User: The target is a response regulator receiver protein from Solibacter usitatus.

Target sequence: MTANSSILIVDDEPQIRNLLSFTLENAGYAVTTAANGRDAIAVLAEESFDLLLSDVMMPEMNGHQLAQWVASHHPETRTALMSGYDPGCRNCAYSPRCHLIAKPFQPRQVLAFVEEVLTAPMPS

Starting minibinder sequence: SMRLKRRLFDLMGEAINKFKKGEKISQELIDEIERLFKELAAMGPEGMTWEVKANLEIFNIIMPKLNQ

Computed backbone of the complex, before any changes:
């Protein structure tokens, strides 16, 4: 069910994009990356995704803002955020479809998290 | 240490790309990546950040398949 799911990864650090794309592609997911929220929105205008996985701390448009935008414009896309220590959203009050994984994480933790998010009931 | 990490991440990106394409990775690239990990490890926690450790995990996945 979750195999071949499509994931959009958004993070302004290229080493994080590389790490995540390798980890998730090696696990069988179809992965696209974007360096910022504006580029992510442009990609979403041309492709559909099962999951948005975005860093919270990004310049200009942060991950909370991006997740809210995605929830409004692409309700079929689940949203998840990656946050450093002391994240700003514990229950994701701005998006009921938003899940959070704390940094630092290991590749195995990301894989388990993504599978759990993709298999969770879709909020309405 | 920022220069060392950036060089490591650039070279790891190259290695990952070649691995995905099924291309051989030169021994020179492998040696340089190993050298950078050793230098970063010698710096202690400042060098071995979680991003560096995660890239080491990936490198250990790629390396056995390249040394066949």
């Amino acid at each position: 069910m979750t195999a071949n799911s499509s994931i959009l990864i958004v993070d302004d650090e290229p080493q994080i994009r590389n790490l995540l794309s390798f980890t998730l592609e090696n696990a069988g997911y179809a992965v696209t990356t974007a360096a910022n929220g504006r580029d992510a929105i442009a990609v979403l205008a041309e492709e559909s995704f099962d999951l948005l996985l975005s860093d919270v701390m990004m310049p200009e448009m942060n991950g909370h803002q991006l997740a809210q935008w995605v929830a409004s414009h692409h309700p079929e896309t689940r949203t998840a955020l990656m946050s450093g220590y002391d994240p700003g959203c514990r229950n994701c009050a701005y998006s009921p479809r938003c899940h959070l994984i704390a940094k630092p994480f290991q590749p195995r933790q990301v894989l388990a998290f993504v599978e759990e998010v993709l298999t969770a009931p879709m909020p309405s | 240490s920022m220069r060392l990490k950036r060089r490591l991440f650039d070279l790891m990106g190259e290695a990952i790309n070649k691995f995905k394409k099924g291309e051989k990775i030169s021994q020179e690239l492998i040696d340089e990546i190993e050298r950078l990990f050793k230098e970063l490890a010698a710096m202690g926690p400042e060098g071995m950040t979680w991003e560096v450790k995660a890239n080491l995990e990936i490198f250990n996945i790629i390396m056995p398949k390249l040394n066949q």

Reply: The structures and binding effects discussed here are model predictions, so experiments could show something different.

User: Does the binder swap F9->E leave binding intact?

Reply: No, it is predicted to impair binding. F9, on the binder's first helix, packs against the target's Q15. With glutamate there, the model cannot place the binder with confidence. Trading a broad aromatic face for a negative charge probably removes useful packing. The starting design remains the template, the best design so far and the one each new variant is built on.

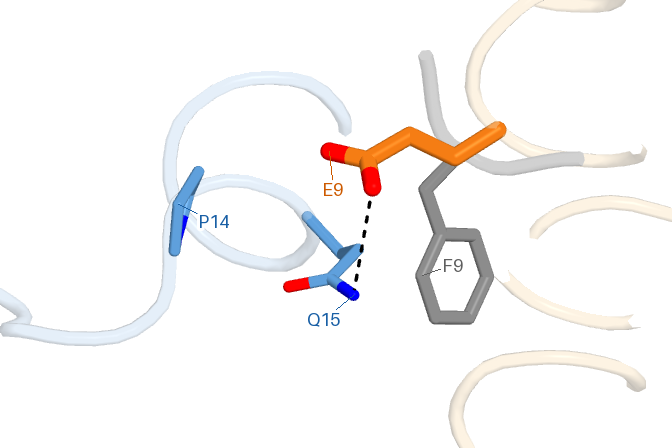
The F9->E swap near the target's P14 and Q15, with the old side chain in gray, the new one in orange and target residues in blue. These views use one predicted model apiece and draw its polar contacts as dashes; the description keeps to bonds found in a majority of the models.

User: Should I58->V be considered a gain-of-binding variant?

Reply: No, the predicted effect is neutral. I58, on the binder's third helix, lies against the target's L19 and F22, and the shorter valine keeps only F22. Meanwhile, binder A54 picks up target P107 and binder E57 forms a salt bridge with target R108, which may offset the loss. The template keeps I58.

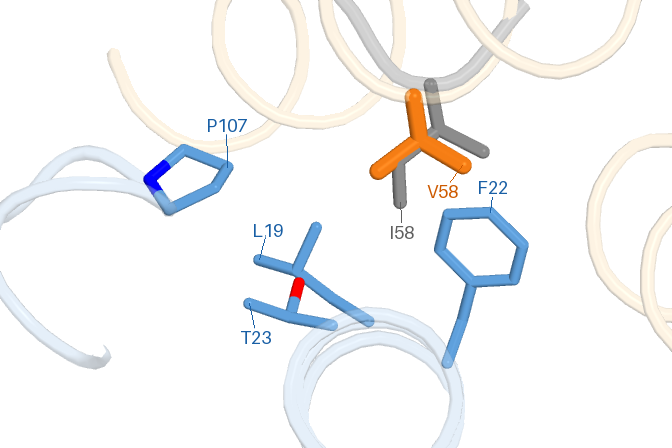
The I58->V swap with the target's L19, F22, T23 and P107.

User: So if I introduce G13->A and K20->P together, does binding go down?

Reply: Yes, it is expected to drop. On the first helix, G13 only grazes the target's N18, while K20 forms a salt bridge with the target's E25. The double variant has no reliable modelled pose. Proline cannot make that bridge and tends to disrupt helices, so it is the likelier cause, but this variant cannot separate the two swaps. Neither is kept.

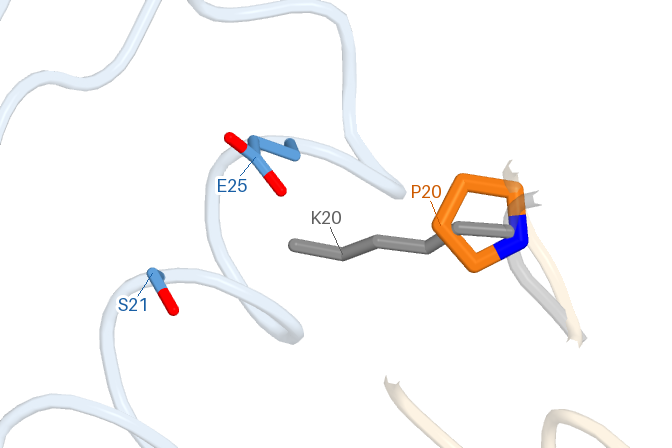
The K20->P swap beside the target's S21 and E25.

User: Does A54->W leave binding intact?

Reply: Yes, and it greatly improves predicted binding. A54, on the third helix, touches only the target's L19. Tryptophan keeps that contact, reaches the target's L20, F105 and P107, and hydrogen bonds to its T23. The large ring appears to fill a hydrophobic pocket that alanine leaves mostly empty, with the indole NH available for a polar partner. This variant becomes the template.

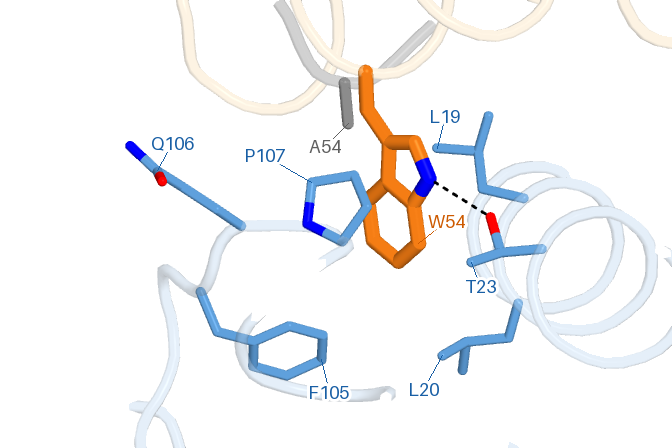
The A54->W swap among the target's L19, L20, T23, F105, Q106 and P107.

User: Should I16->F on the binder be considered a gain-of-binding variant?

Reply: No, it loses binding in the prediction. Binder I16, on the first helix, rests on the target's F22. Phenylalanine adds target N18, and binder W54 gains packing on target T23 and V110. However, binder K20 loses a hydrogen bond it makes to target S21 in the template, and binder W50 loses contact with target K103. The larger ring may be nudging the binder out of its preferred fit, and I16 stays.

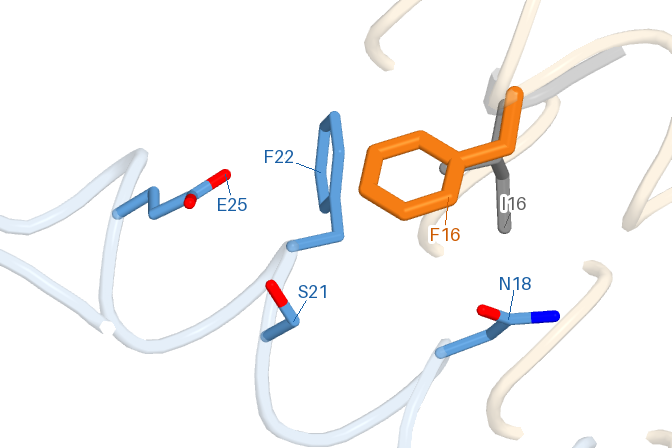
The I16->F swap with the target's N18, S21, F22 and E25.

User: So if I introduce I16->D, does binding go down?

Reply: Yes, predicted binding drops sharply. Where isoleucine covers the target's F22, aspartate leaves the model without a trustworthy arrangement of the complex. A short, charged side chain is costly to pull out of water and offers little to an aromatic ring, which probably explains the result. The template is unchanged.

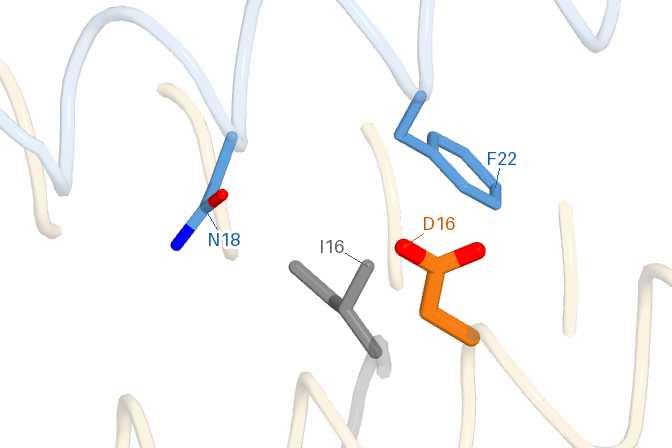
The I16->D swap near the target's N18 and F22.

User: Does I16->V leave binding intact?

Reply: Yes, it is essentially untouched in the model. Valine, branched and nonpolar like isoleucine, still packs against the target's F22. The hydrogen bond from binder K20 to target S21 disappears here too, so that loss alone is unlikely to explain the phenylalanine result. With nothing gained, the template keeps I16.

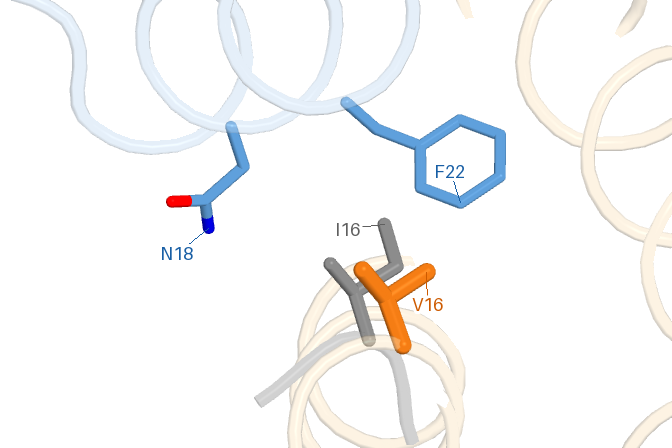
The I16->V swap next to the target's N18 and F22.

User: Should F9->Y with P64->K be considered a gain-of-binding variant?

Reply: Yes, it is predicted to gain binding. Tyrosine sits against the target's Q15 just as phenylalanine does, and position 64, on the third helix, has no lasting target contact as either proline or lysine. The contacts therefore don't explain the gain. Removing a proline could steady the helix, and a hydroxyl could suit the polar glutamine, but neither swap can be credited alone. Both enter the template.

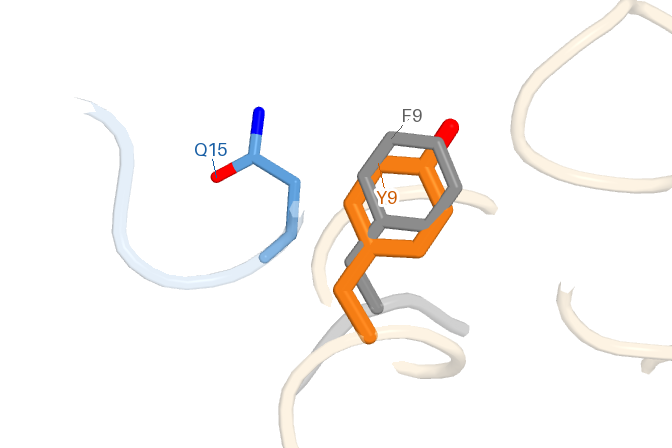
The F9->Y swap beside the target's Q15.

User: So if I introduce I16->W on the binder, does binding go down?

Reply: Yes, the model shows a large drop. Tryptophan keeps the contact with target F22 and extends to E25. As with phenylalanine, binder W54 gains target T23 and V110, while the links from binder K20 to target S21 and from binder W50 to target K103 are lost. Both aromatic swaps add contacts yet fare worse, suggesting that this site has room only for a compact side chain. I16 stays.

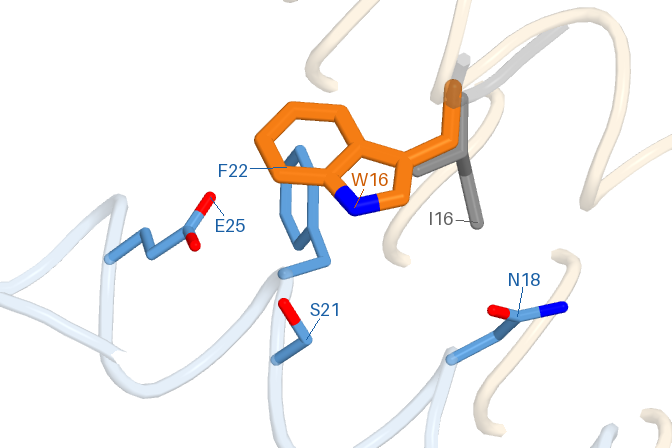
The I16->W swap with the target's N18, S21, F22 and E25.

User: Does G13->A on its own leave binding intact?

Reply: Yes, predicted binding is about the same. Alanine, like glycine, only brushes the target's N18, so the added methyl seems to neither clash nor help. Although the template has changed since, this points to K20->P as the problem in the earlier pair. G13 is retained.

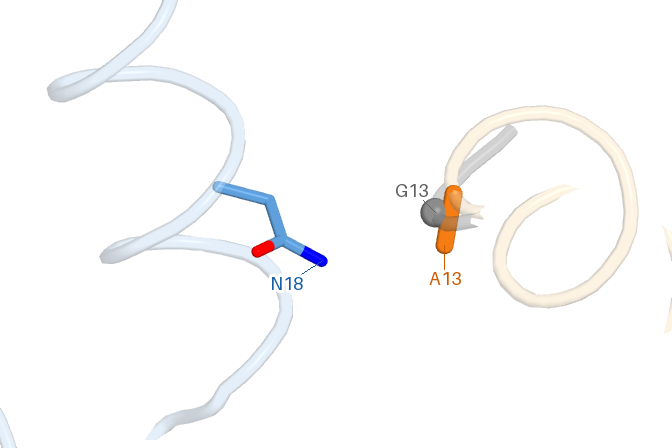
The G13->A swap near the target's N18.

User: Should K20->S with E51->S be considered a gain-of-binding variant?

Reply: No, it suffers a large predicted loss. Binder K20 hydrogen bonds to target S21 and pairs with target E25, while serine holds on to neither. On the third helix, E51 lightly touches the target's I16 and L19, and its replacement is just as marginal, near Q15 and L19. Binder W50 also loses target K103. The missing lysine contacts are a plausible cause, though E51->S may contribute. Both swaps are dropped.

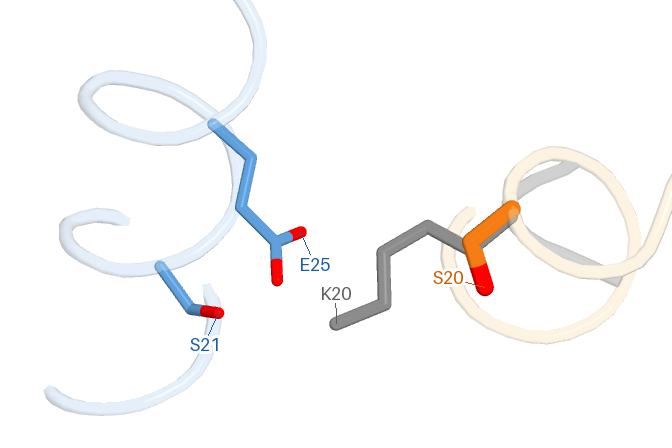
The K20->S swap with the target's S21 and E25.

User: So if I introduce I61->H, does binding go down?

Reply: Yes, it falls in the prediction. I61, on the third helix, is another binder residue against the target's F22. Histidine keeps that contact and adds a hydrogen bond to target N26, while binder K20 loses its bond to target S21. The new bond apparently cannot make up for replacing isoleucine with a flatter, more polar group. The template keeps I61.

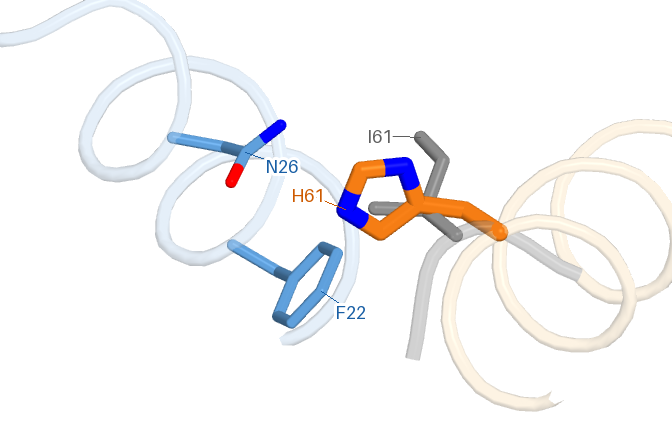
The I61->H swap beside the target's F22 and N26.

User: Does E28->K leave binding intact?

Reply: Yes, the model leaves it essentially unchanged. Position 28 is on the binder's second helix, and neither side chain makes a persistent contact with the target. That is probably why even a charge reversal goes unnoticed. The swap is not carried forward.

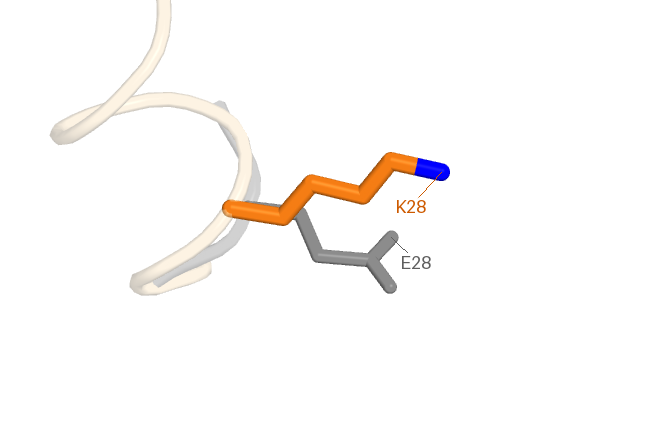
The E28->K swap, with no target residue close enough to be drawn.

User: Should I58->P be considered a gain-of-binding variant?

Reply: No, it is expected to lose binding. Proline still touches the target's F22 but gives up L19, and binder I62, one turn along, loses its own contact with F22. Valine also gives up L19 without a predicted penalty, on the starting design, so the likelier cause is proline distorting the third helix. I58 stays.

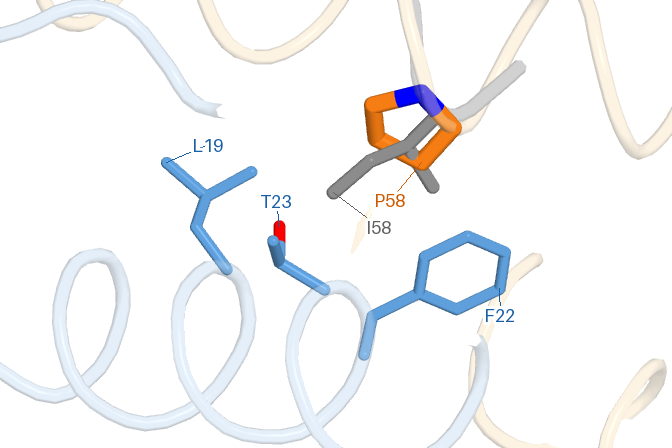
The I58->P swap with the target's L19, F22 and T23.

User: So if I introduce I61->M, does binding go down?

Reply: Yes, modelled binding drops. Methionine packs on the target's F22 as isoleucine does, and the hydrogen bond from binder K20 to target S21 is lost. Being hydrophobic seems insufficient here, perhaps because a flexible, unbranched chain fits the ring less snugly. The template is unchanged.

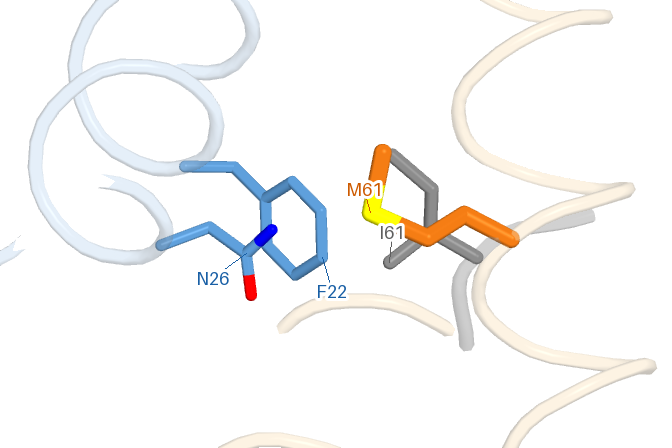
The I61->M swap near the target's F22 and N26.

User: Does K20->Q leave binding intact?

Reply: No, the prediction is that it impairs binding. Glutamine still reaches the target's E25, but a neutral hydrogen bond replaces the salt bridge, and the bond to target S21 is gone. Since other variants lose the S21 bond with mixed results, this single swap suggests that the positive charge is what counts. The binder keeps K20.

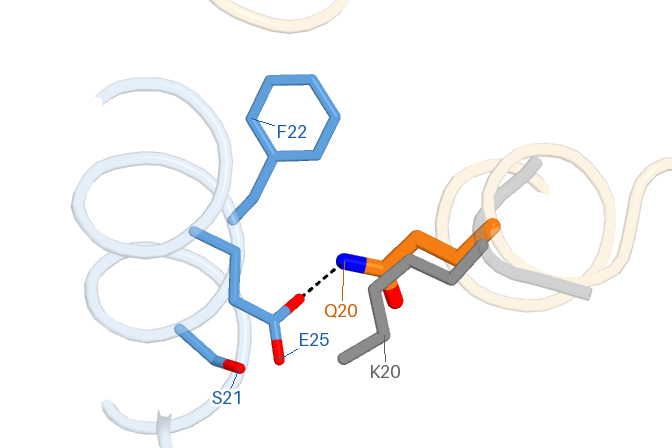
The K20->Q swap with the target's S21, F22 and E25.

User: Should I61->V be considered a gain-of-binding variant?

Reply: No, it loses predicted binding. Valine still meets the target's F22, and no other contact changes, so the contacts offer no clear explanation. With histidine and methionine also faring worse, the position may need both the length and the branching of isoleucine. I61 stays.

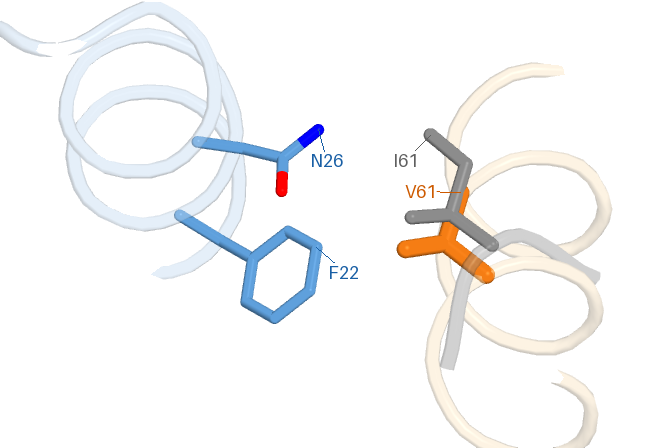
The I61->V swap next to the target's F22 and N26.

User: So if I introduce N55->F, does binding go down?

Reply: No, it goes up substantially in the prediction. N55, on the third helix, contacts only the target's L19, whereas phenylalanine spreads across Q15, N18 and L19. Binder E51 now packs on target L19 as well, and binder W54 adds packing on target T23 and V110. The ring probably covers the leucine and the neighbouring side chains better than a small polar amide can. This variant becomes the template.

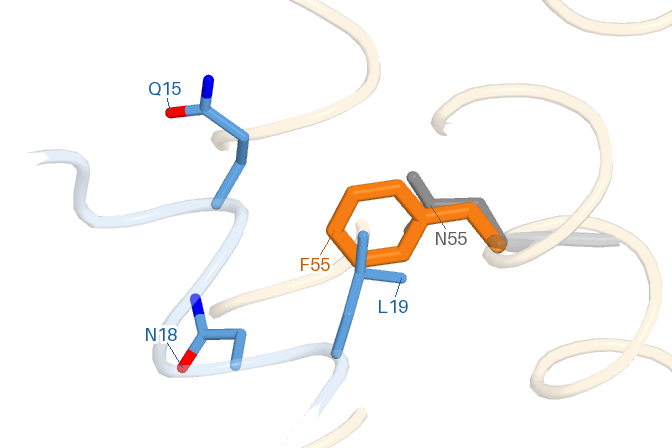
The N55->F swap against the target's Q15, N18 and L19.

User: Does F55->T leave binding intact?

Reply: No, it is predicted to weaken binding. Threonine loses the target's Q15 and N18 and hardly reaches L19. The extra packing by binder E51 and W54 disappears too, and a new contact between binder E57 and target P107 does not appear to compensate. This supports the idea that position 55 benefits from a broad nonpolar face. F55 stays.

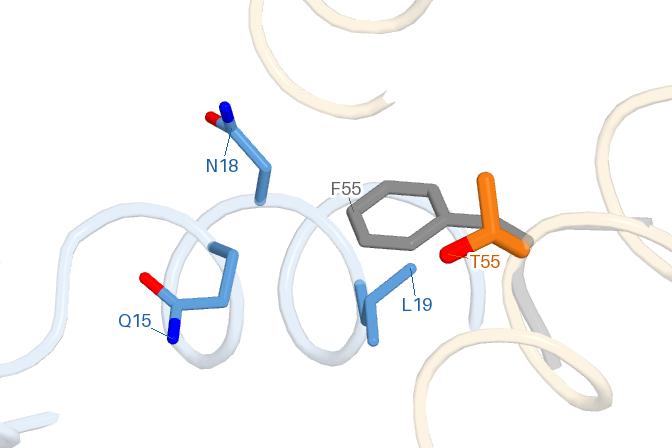
The F55->T swap with the target's Q15, N18 and L19.

User: Which design comes out best overall?

Reply: The template carrying F9->Y, A54->W, N55->F and P64->K. It is predicted to bind far better than the starting design, and its interface is modelled with confidence.

Final sequence: SMRLKRRLYDLMGEAINKFKKGEKISQELIDEIERLFKELAAMGPEGMTWEVKWFLEIFNIIMKKLNQ

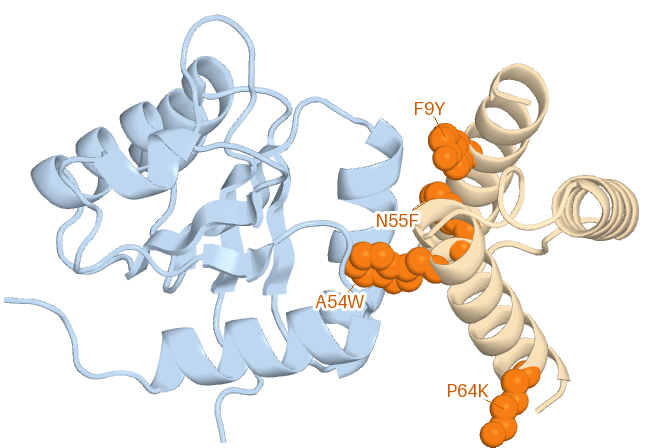
The whole final complex, with the target in pale blue, the binder in pale orange and the side chains that differ from the start as orange spheres.

User: What does this target want from a binder?

Reply: The predictions favor large aromatics at two neighbouring positions on the binder's third helix. W54 sits among the target's L19, L20, F105, P107 and V110 and hydrogen bonds to T23, while F55 covers the target's Q15, N18 and L19. Nearby, binder W50 lies against the target's I16 and its K103 to F105 loop, though no variant tests that position.

The target's F22 is surrounded by binder I16, F19, I58, I61 and I62, and the positions tested there favor compact, branched hydrophobic side chains. Valine is tolerated at 16 and 58, while isoleucine is the best of those tried at 61. At the edges, the predictions favor a lysine at binder position 20 to pair with target E25, and an aromatic ring at binder position 9 against target Q15, with Y9 and K64 supported only as a pair.

They argue against acidic residues at binder positions 9 and 16, bulky rings at 16, small polar residues at 55, losing the charge at 20, and proline within the contacting helices. Extra contacts do not guarantee better predicted binding: this target seems to reward bulk at 54 and 55, but a close fit around its F22.